# Side-chain edits at the interface of a nanobody and a DUF86 protein

The target is a DUF86 domain-containing protein from Actinomycetes: MSRTEPELLRTALLHLDFIDEYASMDLEQSVVVDAIALRLAGMIDALSGLPAPVLDDLFGEDWSAMRGLRNRIAHGYHLVAPEVLRITVIEELPDVREIIESRLRTS

The starting binder is a nanobody, numbered sequentially rather than by an antibody scheme: QVQLVESGGGLVQAGGSLRLSCAASGFTGSIRLMAWYRQAPGKEREWVAAIYVRSGDTKYADSVKGRFTISRDNAKNTVYLQMNSLKPEDTAVYYCYVISWGAYWGQGTQVTVSA

In silico complex, binder last:
Amino acid sequence: MSRTEPELLRTALLHLDFIDEYASMDLEQSVVVDAIALRLAGMIDALSGLPAPVLDDLFGEDWSAMRGLRNRIAHGYHLVAPEVLRITVIEELPDVREIIESRLRTS
Amino acid sequence: QVQLVESGGGLVQAGGSLRLSCAASGFTGSIRLMAWYRQAPGKEREWVAAIYVRSGDTKYADSVKGRFTISRDNAKNTVYLQMNSLKPEDTAVYYCYVISWGAYWGQGTQVTVSA
Repeated sequence: MSRTEPELLRTALLHLDFIDEYASMDLEQSVVVDAIALRLAGMIDALSGLPAPVLDDLFGEDWSAMRGLRNRIAHGYHLVAPEVLRITVIEELPDVREIIESRLRTS
Repeated sequence: QVQLVESGGGLVQAGGSLRLSCAASGFTGSIRLMAWYRQAPGKEREWVAAIYVRSGDTKYADSVKGRFTISRDNAKNTVYLQMNSLKPEDTAVYYCYVISWGAYWGQGTQVTVSA
């Protein structure tokens, strides 16, 4: 059975919670950045289980960019600059969290 | 396709000013960091200035503080670098740099400051 929309959204939030924990550590350490990358890939993988119309509604054009990041992570860390991961955590993920939380509140 | 197009470079005498622009187009994702780097001949590319889109915060390399100002036009996805009190050591190719779930570089614009 495919996971439900709420199950997928809560799985994505679980990954975001781990990222928040790791972001409180030293982001200059490669092991911390690598852990964040793993969780980002996990979050995006969970979201990828949602139907395309839902993803378009939630993320619009950002979804294509998020999938691109996930694919680069899966093909090796040398394809993702650590600065991209740091900026994603600081500048992107707060909005992603709010989008997911808002969706769960209205469904 | 993603494009970053720099303009505004050129030749200027020491003490002069230039304003660089970088127009961003073709991005599918939200732009979250816009920045300028520069590379002098025989040297490593170095960070110059950044603007964080979410917060509006700006940051500068020590070598340009008080002389350079980064800004952006919210409506146009365009970032600017106002360069005042230019020195010969500011001579470099200046690169626009953007983060939107990935890192993107412009082609560069030459700035030459003559003594």

The site is helical and acidic, with target Glu61, Asp62, Glu83, Glu91, Glu92 and Asp95 alongside the nonpolar Ala65, Met66, Leu69, Val84, Ile87 and Val96. All structures and outcomes here are computed predictions, untested by experiment. Each candidate is made from the current lead, initially the starting nanobody.

## Ser30Asn, Tyr97Phe and Ala103Leu

Binder Ser30 in CDR1 hydrogen-bonds to target Asp62. In CDR3, Tyr97 packs against and hydrogen-bonds to target Glu83, while Ala103 grazes target Val84. For this variant, predicted affinity declines sharply. No reliable pose emerges, and the three effects cannot be separated.

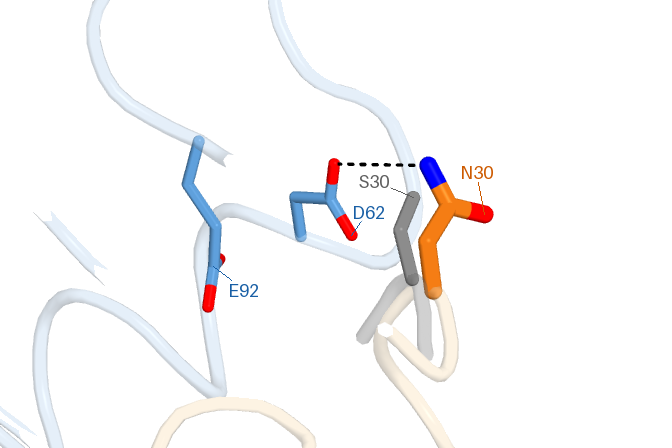
Ser30Asn is shown with the old side chain gray, the new one orange, and target Asp62 and Glu92 blue. Dashes in these pictures mark polar contacts in a single prediction; some don't hold up in repeat predictions, and the text doesn't count them.

## Trp101His

Trp101 in CDR3 nestles among target Ala65, Met66, Leu69, Thr88, Glu92 and Val96, hydrogen-bonding to Glu92 and, through its backbone, to target Arg72. The computed call on Trp101His is much worse. The binder cannot be placed confidently, perhaps because a small, polar ring underfills this pocket.

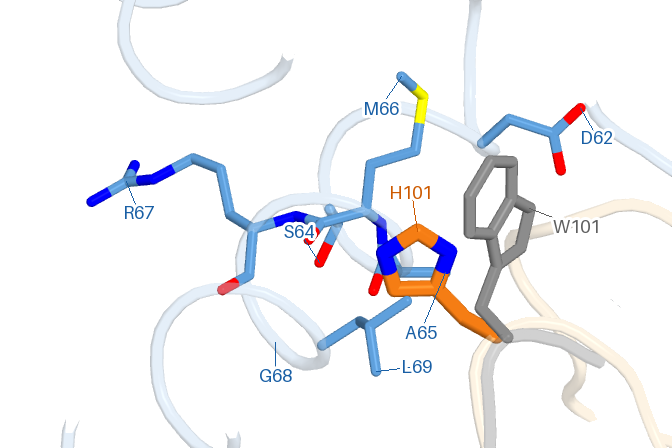
Trp101His is overlaid on the lead's pose near target Ala65, Met66 and Leu69.

## Trp101Phe

Phenylalanine offers the same target pocket a wholly nonpolar ring. The takeaway for Trp101Phe is that predicted binding deteriorates greatly. No dependable pose remains, suggesting that aromatic character alone is insufficient.

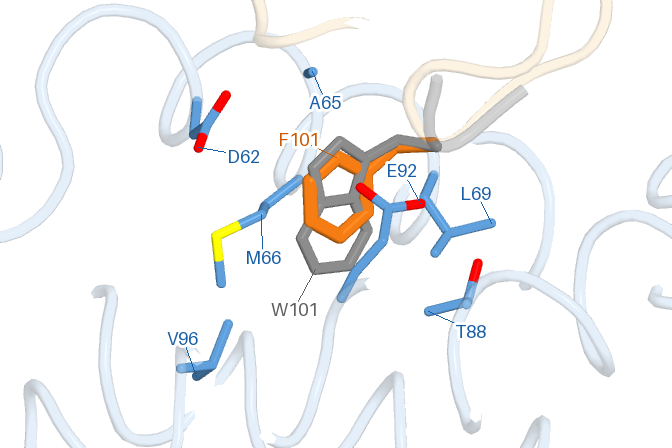
Trp101Phe appears among target Met66, Leu69, Glu92 and Val96.

## Tyr97Arg

Arginine replaces the binder tyrosine that rests against target Glu83 and hydrogen-bonds to it. For Tyr97Arg, modelled affinity declines. Arg97 forms a salt bridge with Glu83, and binder Trp101 gains a backbone hydrogen bond to target Glu92, but these apparently do not repay the lost ring packing.

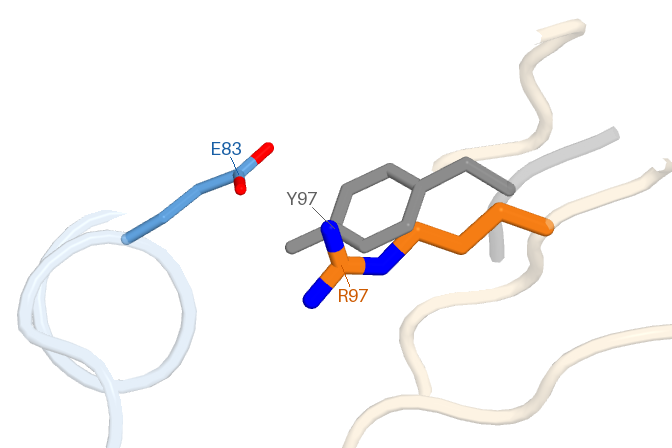
Tyr97Arg is drawn beside target Glu83.

## Arg32Lys, Leu33Arg and Tyr52Arg

In CDR1, Arg32 forms salt bridges with target Glu92 and Asp95 and bonds to the Glu91 backbone, while Leu33 leans on target Ile87. Tyr52 in CDR2 covers target Ile87 and Glu91. The predicted call is worse.

Lys32 keeps its packing but, of those polar links, only the Asp95 bridge. Arg33 still meets Ile87 and Arg52 pairs with Glu91, but binder Arg54 loses its backbone bond and packing there. Added positive charge seems not to guarantee a better fit.

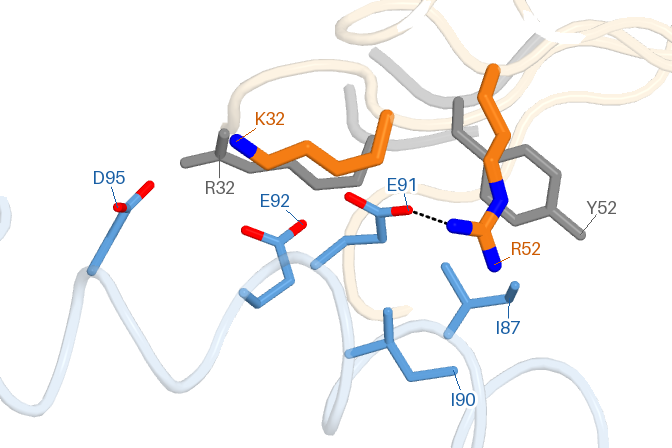
Arg32Lys and Tyr52Arg appear with target Ile87, Glu91, Glu92 and Asp95.

## Gly102Pro

Gly102 in CDR3 only brushes target Arg72 and Val84. The takeaway for Gly102Pro is that computed binding deteriorates severely. The pose becomes uncertain, possibly because proline restricts the backbone beside binder Trp101.

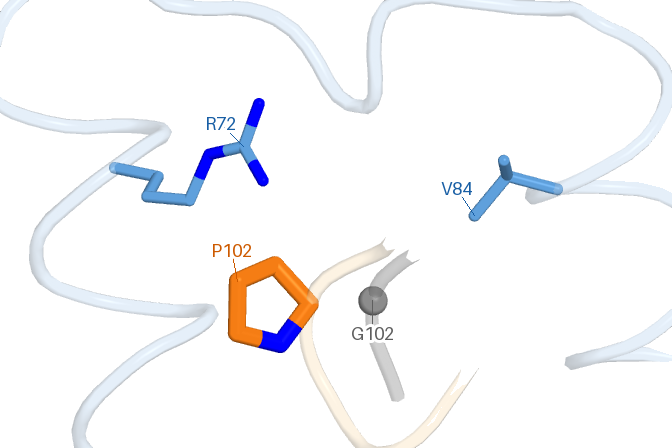
Gly102Pro is shown near target Arg72 and Val84.

## Ser30His, Tyr52Asn and Arg54His

Binder Ser30 bonds to target Asp62, and Tyr52 covers target Ile87 and Glu91. Arg54 in CDR2 holds Glu91 by packing and a backbone hydrogen bond, and bridges to target Asp95. For this variant, expected affinity declines.

His30 preserves the Asp62 bonds and Asn52 hydrogen-bonds to Glu91, but His54 scarcely reaches that residue and binder Arg32 stops packing against it. Losing Arg54 is a plausible cause, though it is not isolated.

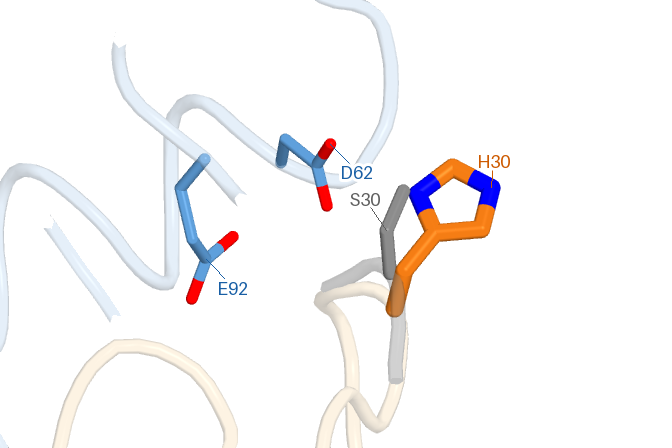
Ser30His is drawn with target Asp62 and Glu92.

## Trp101Arg

Arginine replaces the binder indole lying between target Met66, Leu69 and Glu92. The modelled call is far worse. No trustworthy pose results; a flexible, charged chain probably suits the largely nonpolar pocket poorly, despite the nearby acid.

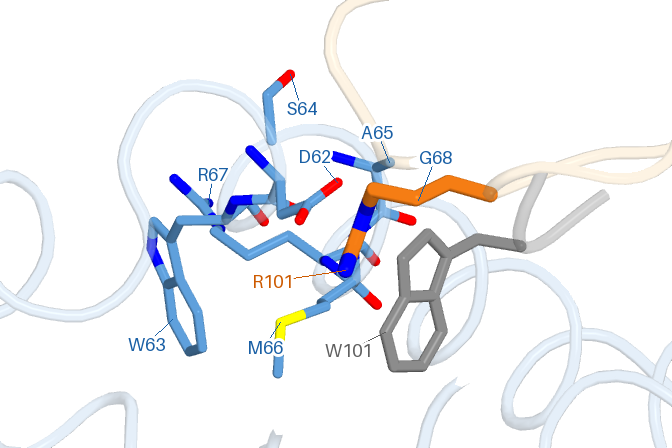
Trp101Arg is overlaid on the lead's pose near target Asp62, Ala65 and Met66.

## Arg32Tyr, Tyr52Arg and Trp101Tyr

These edits replace the binder residues that bridge target Glu92 and Asp95, cover Ile87 and Glu91, and fill the pocket, respectively. The takeaway is that predicted binding deteriorates greatly. The lack of a settled pose matches the other Trp101 replacements, although all three edits may contribute.

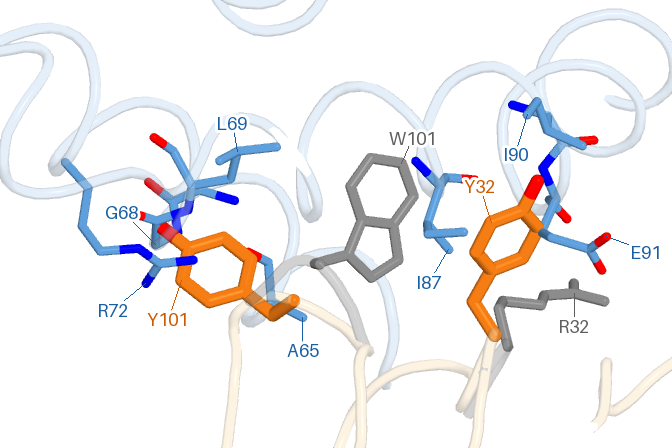
Trp101Tyr and Arg32Tyr are overlaid on the lead's pose near target Leu69, Arg72, Ile87 and Glu91.

## Gly29Ala, Tyr97Leu and Trp101Phe

Gly29 in CDR1 skims target Glu61, Asp62 and Ala65, binder Tyr97 meets target Glu83, and Trp101 occupies the pocket. For this variant, computed affinity declines steeply. No reliable complex emerges, which Trp101Phe alone could explain.

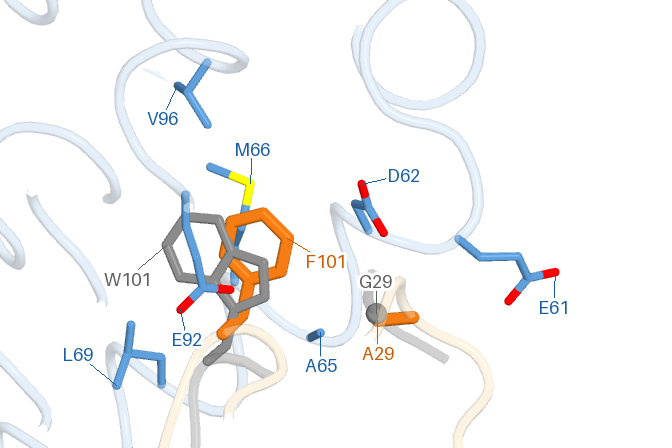
Trp101Phe and Gly29Ala appear with target Glu61, Asp62, Met66 and Leu69.

## Ser100Phe

Ser100 in CDR3 has no persistent target contact. The predicted call on Ser100Phe is no real difference. Phe100 packs against target Asp62, Ala65 and Glu92, and binder residues 27 to 29 gain backbone bonds to target Glu61 or Asp62. However, binder Ser30 releases Asp62 and Tyr52 stops packing against target Glu91, so gains and losses may cancel. The edit is not kept.

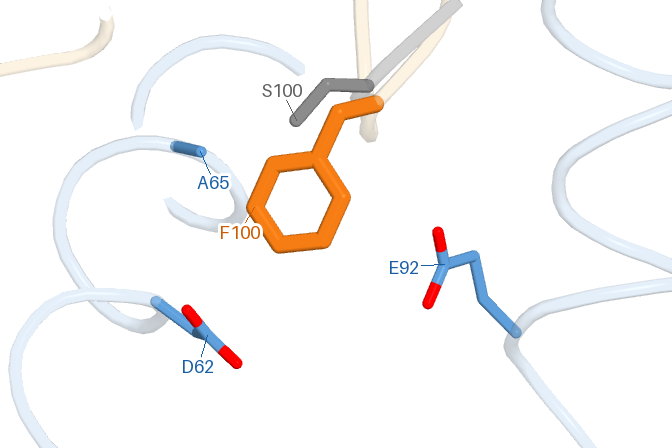
Ser100Phe is shown with target Asp62, Ala65 and Glu92.

## Gly102Met

Methionine adds a long side chain where binder Gly102 lightly touches target Arg72 and Val84. The takeaway is that modelled binding holds steady. Met102 lies against target Gly68 and Leu69, and binder Tyr37 bonds to target Glu83, but Trp101 loses its backbone bond to Arg72. The trade appears even, and the current lead stands.

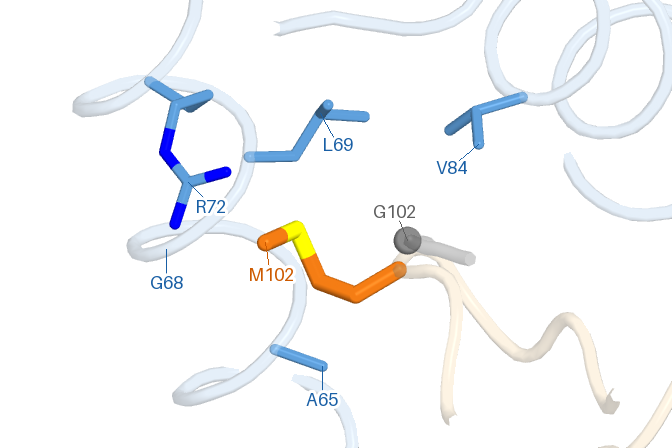
Gly102Met is drawn near target Gly68, Leu69 and Arg72.

## Trp101Lys

Lysine replaces the binder ring that contacts target Met66, Leu69 and Val96. For Trp101Lys, predicted affinity declines sharply. The pose is unresolved, presumably because a slender, charged chain cannot reproduce the indole's broad surface.

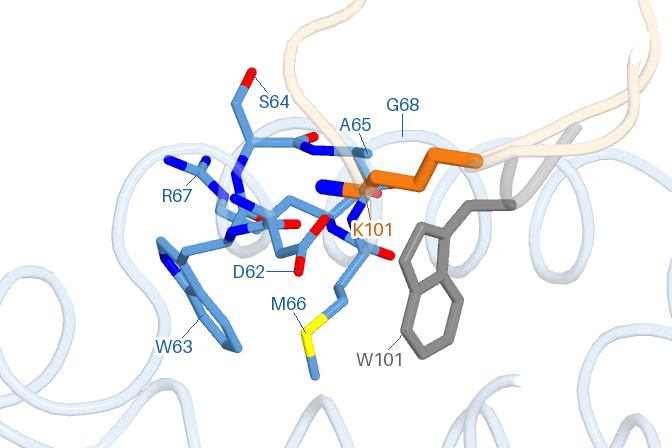
Trp101Lys is overlaid on the lead's pose near target Asp62, Ala65 and Met66.

## Trp101Ala

Alanine puts a methyl group in the same target pocket. The computed call is far worse. No credible pose is found even though no charge is introduced, which points to the missing indole itself.

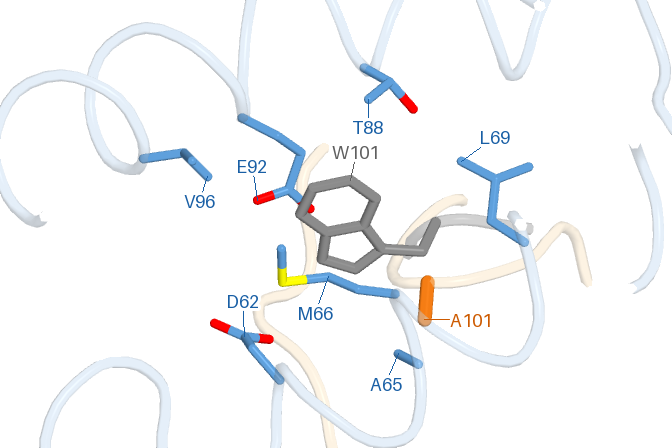
Trp101Ala is overlaid on the lead's pose among target Met66, Leu69, Thr88 and Val96.

## Gly29Ile, Tyr52Trp and Ser55His

Binder Gly29 skims the target around Asp62. In CDR2, Tyr52 covers target Ile87 and Glu91, and Ser55 grazes Glu91. The takeaway is that expected binding deteriorates. Ile29 and His55 make only marginal contact, Trp52 packs against Glu91 alone, and binder Arg54 loses its hold on Glu91. Extra bulk may displace CDR2.

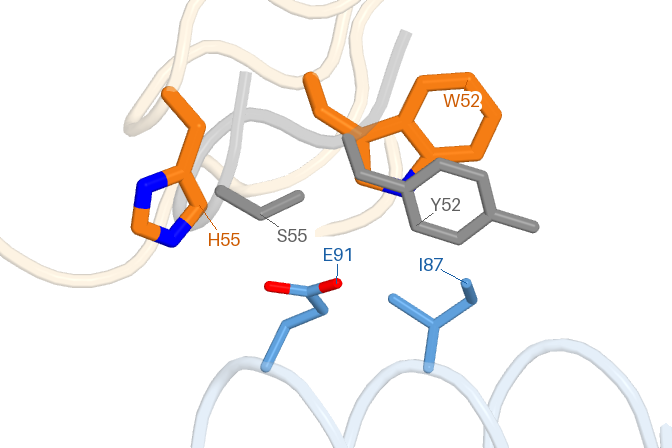
Tyr52Trp and Ser55His appear beside target Ile87 and Glu91.

## Thr28Arg, Arg54Asn and Ile99Asp

Thr28 in CDR1 brushes target Glu61, Asp62, Ser64 and Ala65, while binder Arg54 engages target Glu91 and Asp95. Ile99 in CDR3 sits against target Glu83, Val84 and Ile87. For this variant, modelled affinity declines greatly. No firm pose remains. Placing an acid near Glu83 and removing the Asp95 salt bridge could both be costly.

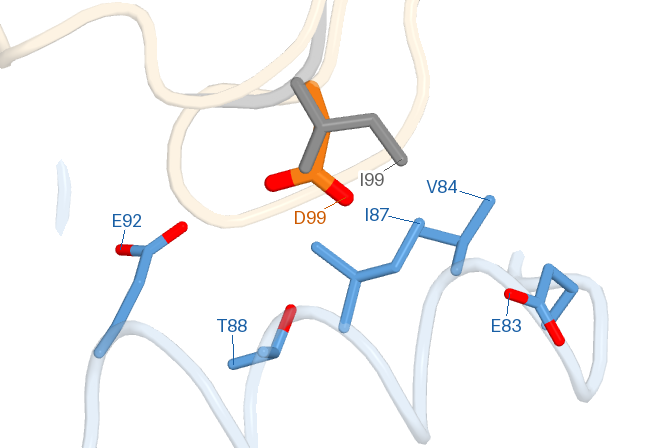
Ile99Asp is shown with target Glu83, Val84 and Ile87.

## Ile99Asn

Here only binder Ile99 changes, exchanging its hydrocarbon contact with target Glu83, Val84 and Ile87 for a neutral amide. The predicted call is much worse. The binder has no reliable placement, suggesting that this patch needs a nonpolar partner.

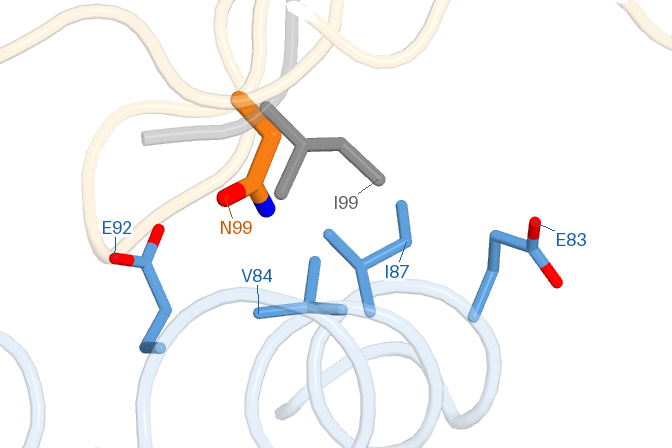
Ile99Asn is drawn near target Glu83, Val84 and Ile87.

## Leu33Tyr

Leu33 in CDR1 rests on target Ile87. The takeaway for Leu33Tyr is that predicted binding improves. Tyr33 keeps that packing and hydrogen-bonds to target Glu83, which loses its bond to binder Tyr97. Binder Val53 also gains a backbone bond to target Glu91. Tyrosine probably suits this boundary between nonpolar and acidic surface, and the candidate becomes the current lead.

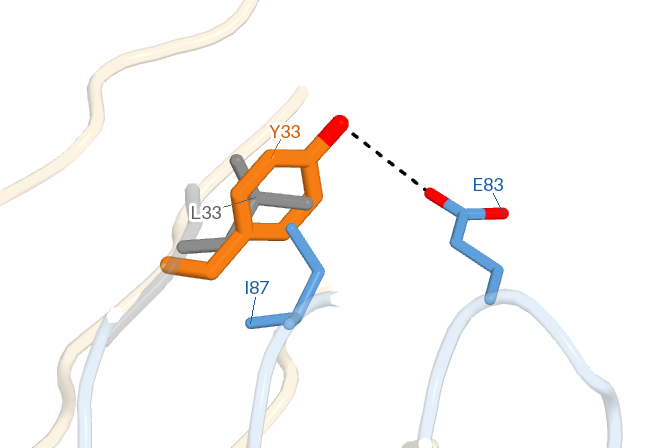
Leu33Tyr appears with target Glu83 and Ile87.

## Gly29Asn, Ser30His and Tyr52His

In the current lead, Gly29 grazes target Glu61 and Asp62, the Ser30 backbone bonds to Asp62, and Tyr52 covers target Ile87 and Glu91. For this variant, computed affinity improves, and all three edits are kept.

Asn29 packs against and hydrogen-bonds to Asp62, His30 has no lasting contact, and His52 hydrogen-bonds to Glu91. Binder Arg32 stops packing against target Glu92, and the Val53 bond disappears. The new polar contacts may outweigh these losses, but no single edit can be credited.

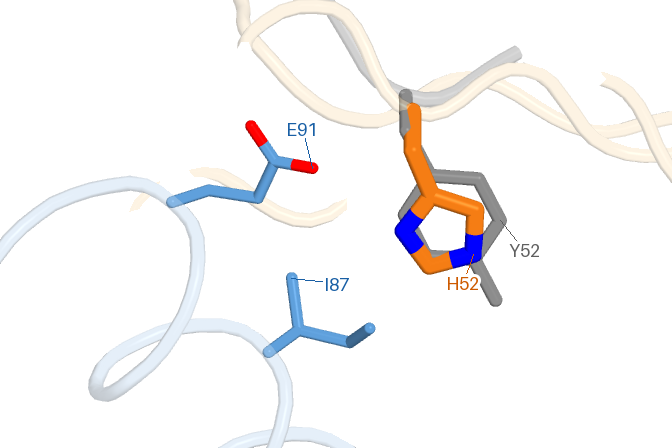
Tyr52His is shown beside target Ile87 and Glu91.

## Gly29Asn, Ser30His, Leu33Tyr and Tyr52His together

The best design overall carries these four edits: QVQLVESGGGLVQAGGSLRLSCAASGFTNHIRYMAWYRQAPGKEREWVAAIHVRSGDTKYADSVKGRFTISRDNAKNTVYLQMNSLKPEDTAVYYCYVISWGAYWGQGTQVTVSA

It is predicted to bind far better than the start, with a confidently modelled interface. In the final model, binder Thr28 hydrogen-bonds to target Glu61. Binder Tyr33 retains its packing on target Ile87 but not its bond to Glu83, so that bond is a doubtful explanation for its benefit.

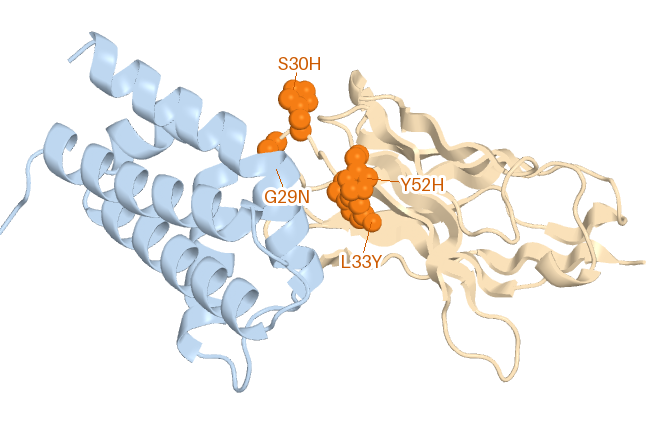
The final complex shows the target in pale blue and the binder in pale orange, with the edited side chains as orange spheres.

Above all, the predictions favor tryptophan at binder position 101, in the pocket lined by target Met66, Leu69 and Val96, and nonpolar isoleucine at 99 against target Val84 and Ile87. They also favor tyrosine at 33 on target Ile87 and at 97 on target Glu83. Evidence from combined edits supports keeping binder Arg32 and Arg54 facing target Glu91, Glu92 and Asp95, with compact hydrogen-bonding residues at 29 and 52 for target Asp62 and Glu91.

Binder positions 100 and 102 tolerate phenylalanine and methionine, respectively, without predicted gain. The predictions disfavor replacing Trp101, making 99 polar, putting proline at 102, disturbing Arg54, and adding positive charge merely because the target is acidic.